Side-chain replacements in an antibody against ferrous iron transport protein A

The target is ferrous iron transport protein A from the Terrabacteria group: MKGDRVEIVIDAGGSPRTYEIRATRAGRRVEVTTGRGLVEVTEVTRSGSPVRTARFMSSRILALVEHPADEAV

The starting antibody Fv, with heavy (H:) and light (L:) chains each numbered sequentially, is: VH: QVELVQSGAEVKKPGESLKISCKGSGYTFTLLNIGWVRQAPGKGLEWMGIIYPWKNDIRYSPSFQGQVTISADKSISTAYLQWSSLKASDTAMYYCARTHREIESYAFAYWGQGTLVTVSS VL: DIALTQPASVSGSPGQSITISCTGTSSDVGDLNYVSWYQQHPGKAPKLMIYEVNKRPSGVSNRFSGSKSGNTASLTISGLQAEDEADYYCSSSDDSVVRVVFGGGTKLTVL

The two are predicted to dock like this:
């Protein structure tokens, strides 16, 4: 299961910049999709509907960290 | 105003193919997900699967995996349910149903009017 | 298919309250915190009456309420009216495998 946050490190032309996309409600997840020279980081509802999407140029990404879902408690 | 309009009733023979449609209007098609639900005559509701148009992804009920094809055409805001070879047991009412922007869970707030499919020899 | 068990039928007289149960029979369906209830009149599409156990969509009468206790969800209809005569289905899901399940349905007869 996808987790609730993704961190992205970007080549911003100077010092690297880190962005974090974190779910804004309990039960939501953050999904990463790639294609067409872009990396999309989308917050989704519990039922998989997209809430918001951050889009990054693939050529500018230095690192991307996906945090997996915690094991059930 | 949100509407899901399904294609008209079908009368088919066993072995024939069929593709039925569900056109969504009054909302942005890619923001919400479309499920398909079967109801055999006099029987209850059975979830068949769901499509996520925004990522073009499909999940099937185990009972229907490999039995039908769910698809969508985002350019015309339409979801499809398709059989390659109909059986008499496919005789049923078929509904498309949509999730809701304000509902986080799998609850279907909007339903099409249904498409009756009759398969008889 | 299993996981949500409903009585086949219930009945009540106008003005009374009735309760329809929905009992989970498999952990694979997920917990009942996300149970929804649908009403279906003959020849009509289902209508969402309750979601997430006890929440009502806009336009649904407050005579309809939902609850859960343990592995059983309940739909309660107070002030029973003739128009409430219909089939009622509970539904829940298992998010880990994206599987939605309906109960077998309950026919409500208003006497």
């Amino acid at each position: 299961m996808k987790g609730d946050r993704v961190e992205i490190v970007i080549d911003a032309g100077g010092s690297p910049r880190t962005y974090e996309i974190r779910a804004t409600r309990a039960g939501r997840r953050v999904e990463v999709t790639t294609g067409r020279g872009l990396v999309e980081v989308t917050e989704v509802t519990r039922s998989g509907s997209p809430v918001r999407t951050a889009r990054f140029m693939s050529s500018r990404i230095l690192a991307l960290v996906e945090h997996p879902a915690d094991e059930a408690v | 105003q949100v509407e899901l309009v399904q294609s008209g009733a079908e009368v088919k023979k066993p072995g024939e193919s069929l593709k039925i449609s569900c056109k969504g209007s009054g909302y942005t098609f890619t923001l919400l997900n479309i499920g398909w639900v079967r109801q055999a005559p006099g029987k209850g509701l059975e979830w068949m699967g769901i499509i996520y148009p925004w990522k073009n992804d499909i999940r099937y009920s185990p009972s229907f995996q490999g039995q039908v094809t769910i698809s969508a055409d985002k350019s015309i805001s339409t979801a499809y349910l398709q059989w390659s070879s109909l059986k008499a047991s496919d005789t049923a009412m078929y509904y498309c149903a949509r999730t809701h922007r304000e509902i986080e869970s799998y609850a279907f707030a909007y339903w099409g009017q249904g498409t009756l499919v009759t398969v008889s020899s | 298919d299993i996981a949500l068990t409903q009585p086949a039928s219930v009945s009540g007289s106008p003005g009374q309250s009735i309760t329809i149960s929905c009992t989970g029979t498999s952990s694979d369906v997920g917990d009942l915190n996300y149970v929804s209830w649908y009403q279906q009149h003959p020849g009509k599409a289902p209508k969402l009456m309750i979601y997430e156990v006890n929440k009502r969509p806009s336009g649904v009468s407050n005579r309809f309420s939902g609850s859960k206790s343990g592995n059983t969800a309940s739909l309660t209809i107070s002030g029973l009216q003739a128009e409430d005569e219909a089939d009622y289905y509970c539904s829940s899901s298992d998010d880990s495998v994206v599987r939605v399940v309906f109960g077998g349905g309950t026919k409500l007869t208003v006497l």

All structures and binding changes described here are computed predictions, not measurements.

The first round is H:E104K. In CDR-H3, H:Glu104 forms salt bridges with target Arg25 and Arg28, rests against Thr45 and hydrogen-bonds to Ser47 through its backbone. This replacement is predicted to worsen binding greatly. No reliable pose emerges, probably because lysine brings a positive charge up against the arginines.

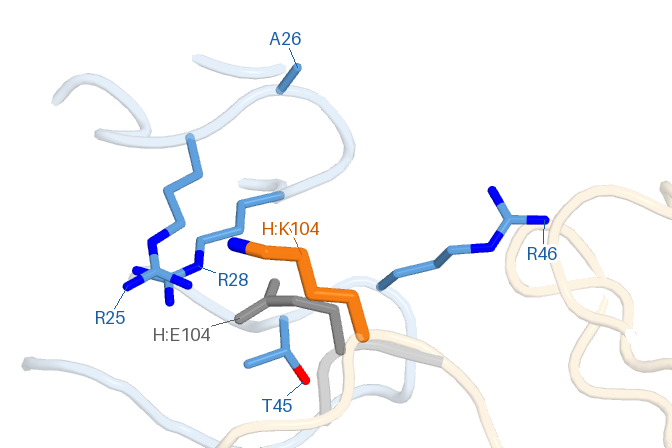
H:E104K near target Arg25, Ala26, Arg28, Thr45 and Arg46, with the old side chain gray, the new one orange and target residues blue. Here and below, any dashes link polar atoms that lie close in one sampled model; the description keeps to bonds found in a majority of the models.

Next comes H:W54V+H:T99V. In CDR-H2, H:Trp54 lies against target Glu31, Thr42, Val44 and Pro50 and hydrogen-bonds to the Gly48 backbone, while H:Thr99 grazes Ser49. The bottom line is far poorer predicted binding. The complex cannot be placed with confidence. Valine is probably too small to cover the tryptophan's patch, though either replacement could contribute.

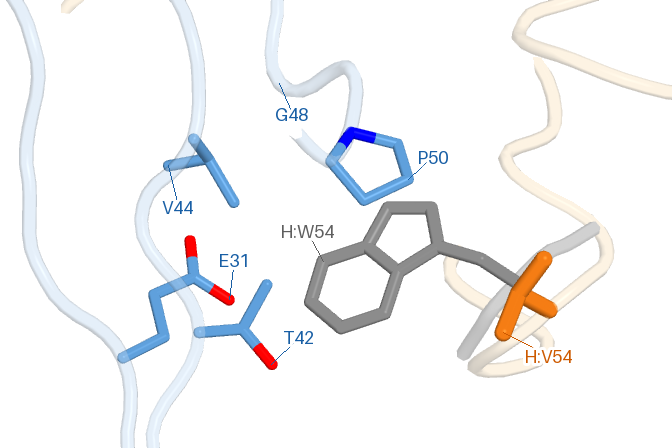
H:W54V beside target Glu31, Thr42, Val44, Gly48 and Pro50.

H:H100D+L:S93D changes two residues that lack steady target contacts. When the pair is introduced, modelled binding improves, and the variant becomes the incumbent, the design on which later rounds build. L:Asp93 gains a salt bridge and a backbone hydrogen bond to target Arg46, while H:Asp100 makes no steady contact. The new charge pair is a plausible cause, but neither replacement is tested alone.

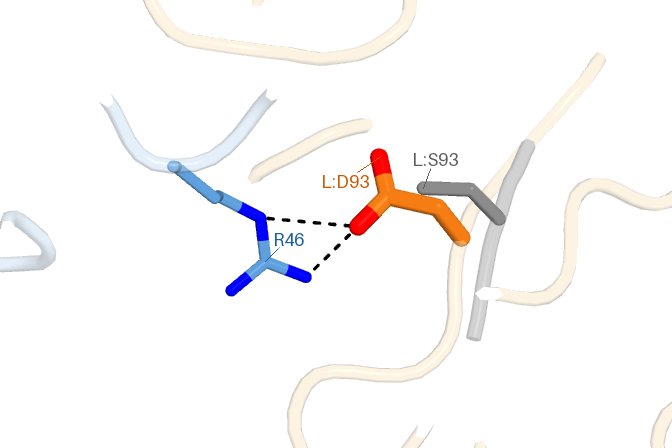
L:S93D beside target Arg46.

L:D95S replaces a CDR-L3 aspartate that leans on target Arg46 and forms a salt bridge with it. The variant gains predicted affinity and is carried forward. Serine keeps the packing without the salt bridge. With L:Asp93 already pairing with that arginine, a small neutral neighbor may fit better than a second acid.

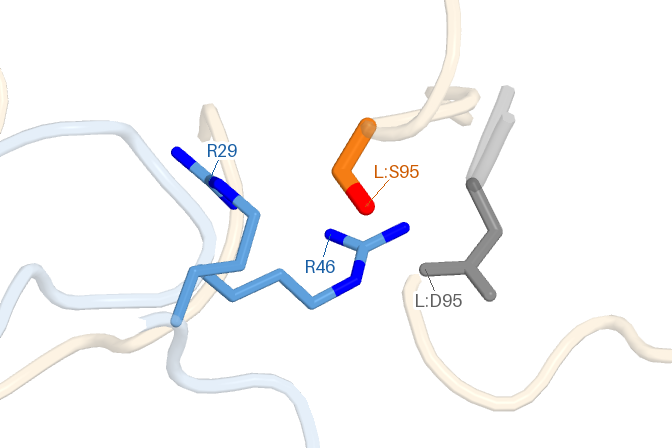
L:D95S with target Arg29 and Arg46.

In H:T99L+L:V29F, the threonine only brushes target Ser49 and the valine has no steady contact. Here the call is that predicted binding goes down. H:Leu99 meets target Ser47, L:Phe29 makes no steady contact, and H:Asn33 trades its bond to the Ser47 backbone for one to Gly48. Added bulk may disturb the fit around this target loop.

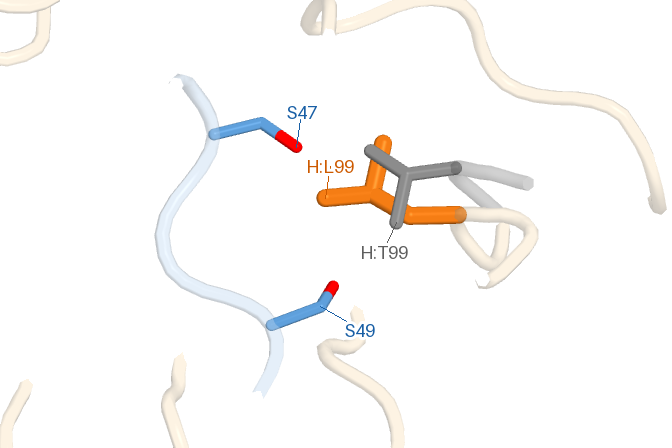
H:T99L with target Ser47 and Ser49.

Consider L:Y34A, which removes a CDR-L1 ring lying against target Arg46. It is predicted to worsen binding. Alanine scarcely reaches the arginine, suggesting that the broad tyrosine ring gives that long side chain useful support.

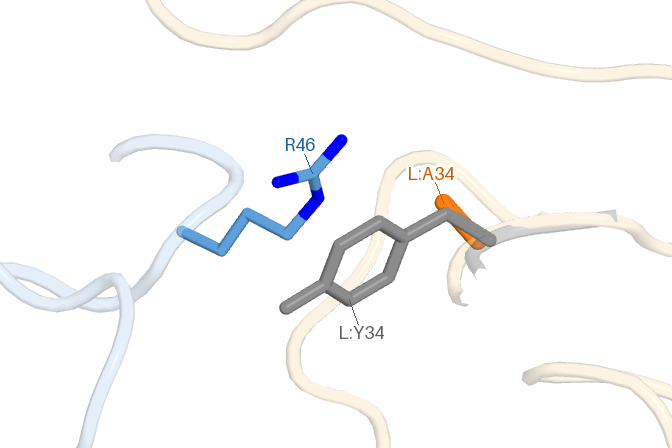
L:Y34A beside target Arg46.

H:Y106H changes the CDR-H3 ring that rests on target Ser47. The computed result is much poorer binding. Histidine still touches Ser47 and adds a hydrogen bond to its backbone, but H:Glu104 loses a backbone bond to the same residue. A new hydrogen bond need not be a net gain, and the larger tyrosine may support the loop better.

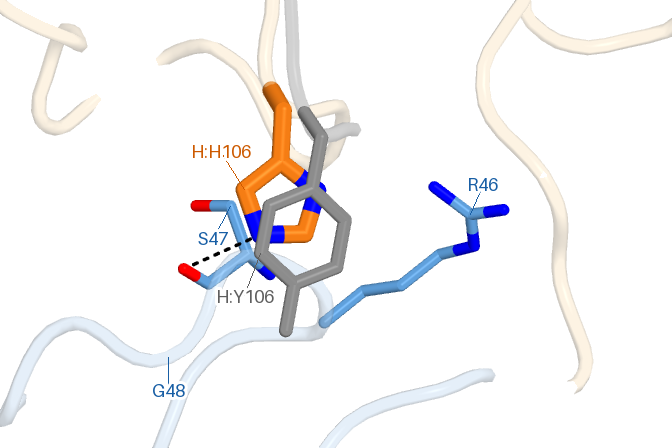
H:Y106H with target Arg46, Ser47 and Gly48.

L:S95Y enlarges the serine that sits against target Arg46. When it enters the incumbent, modelled binding is weakened. Tyrosine makes only glancing contact with the arginine, and L:Asp93 loses its backbone bond there, so the ring probably crowds a spot suited to a small residue.

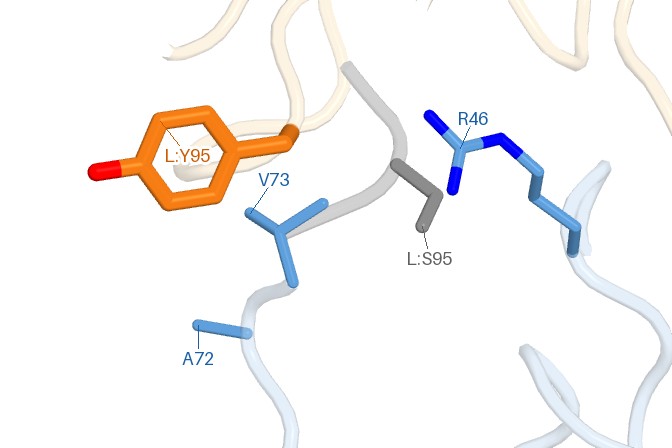
L:S95Y with target Arg46, Ala72 and Val73.

The next round is H:L32H+H:E104N. H:Leu32 grazes target Ser49, while H:Glu104 pairs with Arg25 and Arg28 and also contacts Thr45, Arg46 and Ser47. The variant loses predicted affinity. H:His32 grazes Ser49 as before, but H:Asn104 is left with only packing and a backbone bond to Arg46. The missing salt bridges are the likeliest cause, in keeping with the lysine result.

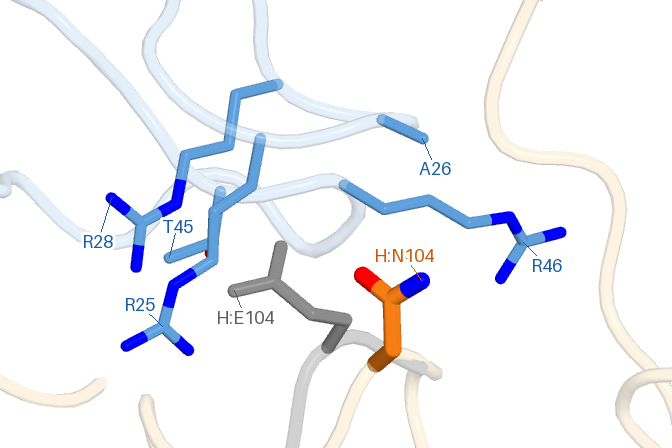
H:E104N near target Arg25, Ala26, Arg28, Thr45 and Arg46.

H:N56S alters a CDR-H2 asparagine with no lasting target contact. The call is that predicted binding stays about flat, and the incumbent stands. Serine makes no steady contact either, which probably explains the indifference.

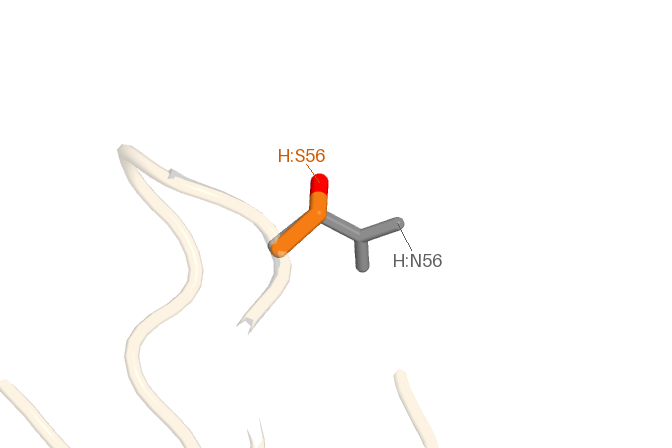
H:N56S, with no target residue near enough to draw.

Now consider L:Y34P+L:S95Y, which replaces two residues that both lie against target Arg46. It is expected to worsen binding. Both new residues touch Arg46, L:Tyr95 also reaches target Arg29, and L:Leu32 gains a backbone bond to Arg46. However, H:Glu104 and H:Ser105 lose hydrogen bonds to target Arg46 and Ser47, respectively. The light chain's gains may come at the expense of CDR-H3.

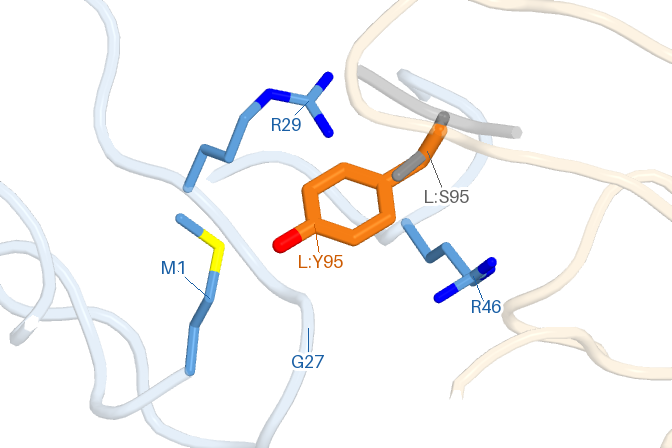
L:S95Y with target Met1, Gly27, Arg29 and Arg46.

In H:L32H+L:D31N, the leucine lightly touches target Ser49 and the aspartate has no steady contact. The bottom line is improved predicted binding, and both replacements join the incumbent. Their own contacts are unchanged. Elsewhere, H:Asn33 gains a bond to the target Gly48 backbone, H:Trp54 settles against Glu31, and H:Ile103 makes a backbone bond to Ser47 while H:Glu104 and H:Ser105 each lose one. The benefit may be indirect and cannot be assigned to either replacement.

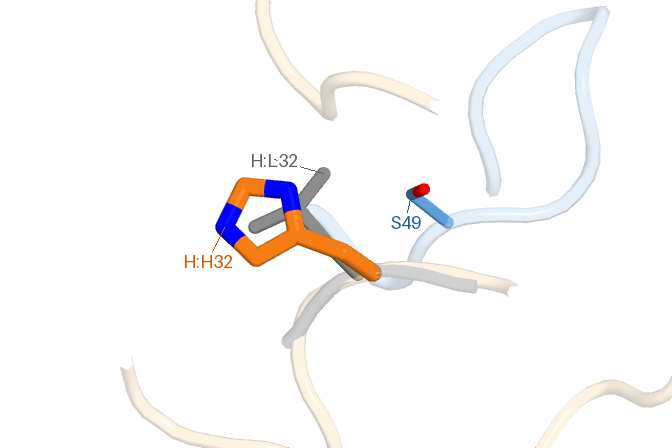
H:L32H beside target Ser49.

H:N33S+H:K55Y changes two polar contacts. H:Asn33 hydrogen-bonds to target Ser49 and the backbone of Ser47 and Gly48, and H:Lys55 forms a salt bridge with Glu31. With the pair introduced, modelled binding is greatly weakened. The antibody adopts a different pose, with H:Ser33 brushing target Arg25 and H:Tyr55 meeting Asp4, Arg5 and Arg22. Giving up both sets of polar contacts probably destabilizes the original arrangement.

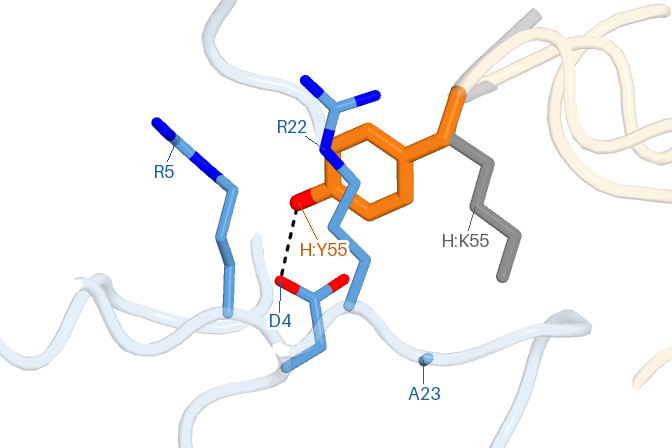
H:K55Y with target Asp4, Arg5, Arg22 and Ala23.

In H:Y52N+H:E102Q, the tyrosine covers target Gly48 and the glutamate has no steady partner. The variant suffers a large loss of predicted affinity. H:Asn52 bonds to the Gly48 backbone and the H:Gln102 backbone to target Arg25, among other new contacts. Yet H:Asn33 loses its bonds to Gly48 and Ser49, and H:Trp54 leaves Glu31. A flat ring over the glycine may help position these neighbors, though the pair does not isolate that effect.

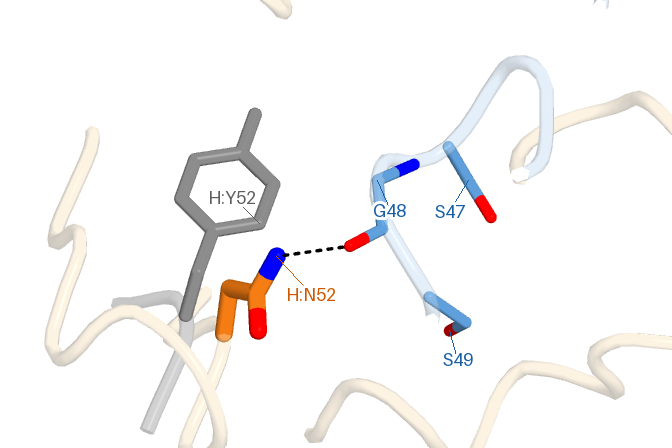
H:Y52N with target Ser47, Gly48 and Ser49.

H:W54R replaces only the tryptophan that spans target Glu31, Thr42, Val44 and Pro50 and bonds to Gly48. The call is that predicted binding falls sharply, and no dependable pose is found. Arginine could in principle pair with Glu31 but, like valine, presumably cannot reproduce the broad, largely nonpolar face of the indole ring.

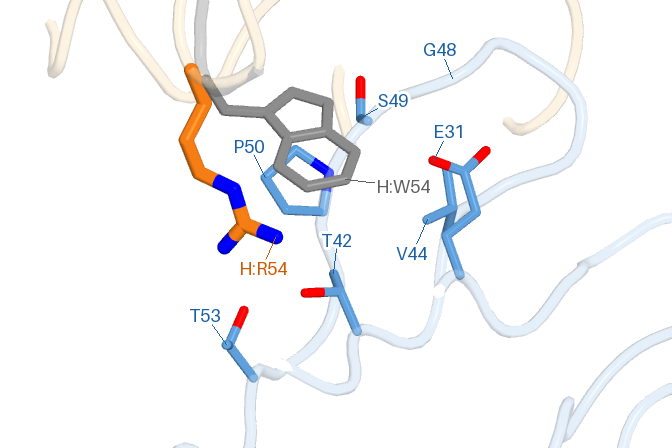
H:W54R near target Glu31, Thr42, Val44, Gly48 and Pro50.

Consider H:D100L, at an aspartate that only skims target Ser47 in the incumbent. It is predicted to worsen binding severely, leaving the pose uncertain. So slight a contact does not explain the result, though aspartate may help shape CDR-H3.

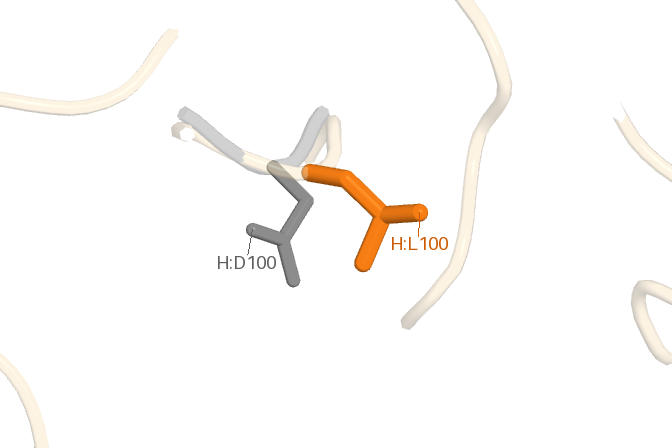
H:D100L, with no target residue near enough to draw.

H:S105D replaces a serine in light contact with target Arg46 and Ser47. The computed verdict is far poorer binding, with no trustworthy pose to show why. Although target arginines are nearby, another acid directly beside H:Glu104 may crowd or distort the loop.

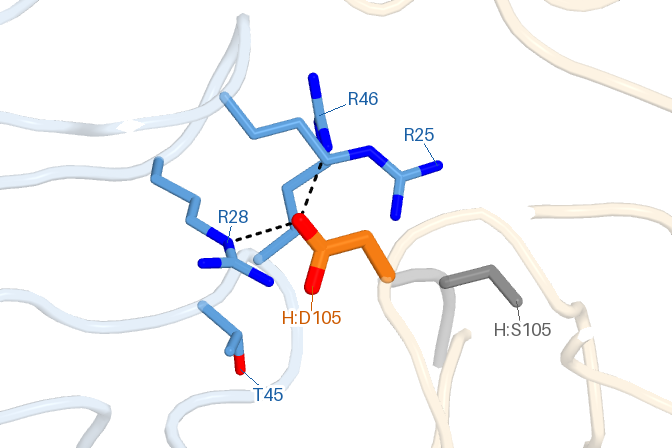
H:S105D with target Arg25, Arg28, Thr45 and Arg46.

The best design of the series carries H:L32H+H:H100D+L:D31N+L:S93D+L:D95S. Its interface is modelled with confidence, and it is predicted to bind far better than the start. Its sequence is: VH: QVELVQSGAEVKKPGESLKISCKGSGYTFTLHNIGWVRQAPGKGLEWMGIIYPWKNDIRYSPSFQGQVTISADKSISTAYLQWSSLKASDTAMYYCARTDREIESYAFAYWGQGTLVTVSS VL: DIALTQPASVSGSPGQSITISCTGTSSDVGNLNYVSWYQQHPGKAPKLMIYEVNKRPSGVSNRFSGSKSGNTASLTISGLQAEDEADYYCSSDDSSVVRVVFGGGTKLTVL

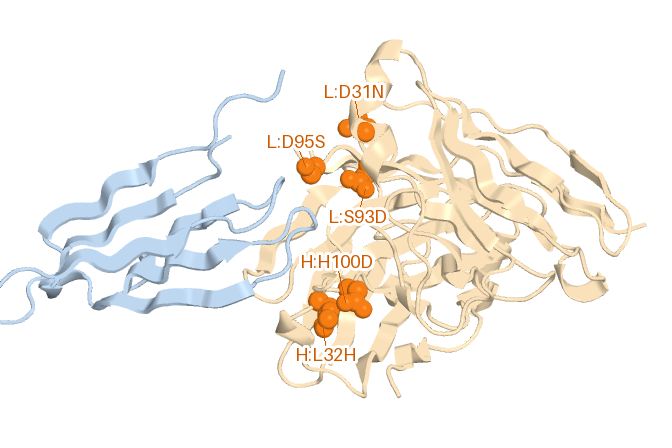
The whole final complex, with the target pale blue, the binder pale orange and side chains that differ from the start as orange spheres.

The predictions favor a binder that surrounds the target loop from Thr45 to Pro50 and matches the nearby charges. That means an acid at H:Glu104 for target Arg25 and Arg28, another at L:Asp93 for Arg46, and a base at H:Lys55 for Glu31. Large aromatic rings supply the packing: H:Trp54 on the patch around target Val44, H:Tyr52 on Gly48, H:Tyr106 on Ser47 and L:Tyr34 on Arg46. H:Asn33 and the CDR-H3 backbone hydrogen-bond to the loop, and H:Arg101 bonds to the backbone of target Pro50 and Val51. The roles of H:Asn33, H:Tyr52, H:Lys55 and L:Asp93 rest on modelled contacts and paired replacements only.

The predictions also favor small, neutral side chains at L:Ser95 and H:Ser105, and keeping H:Asp100 despite its marginal contact. They disfavor shrinking the aromatic residues, removing or reversing the charge of H:Glu104, and adding acids simply because a target arginine is close.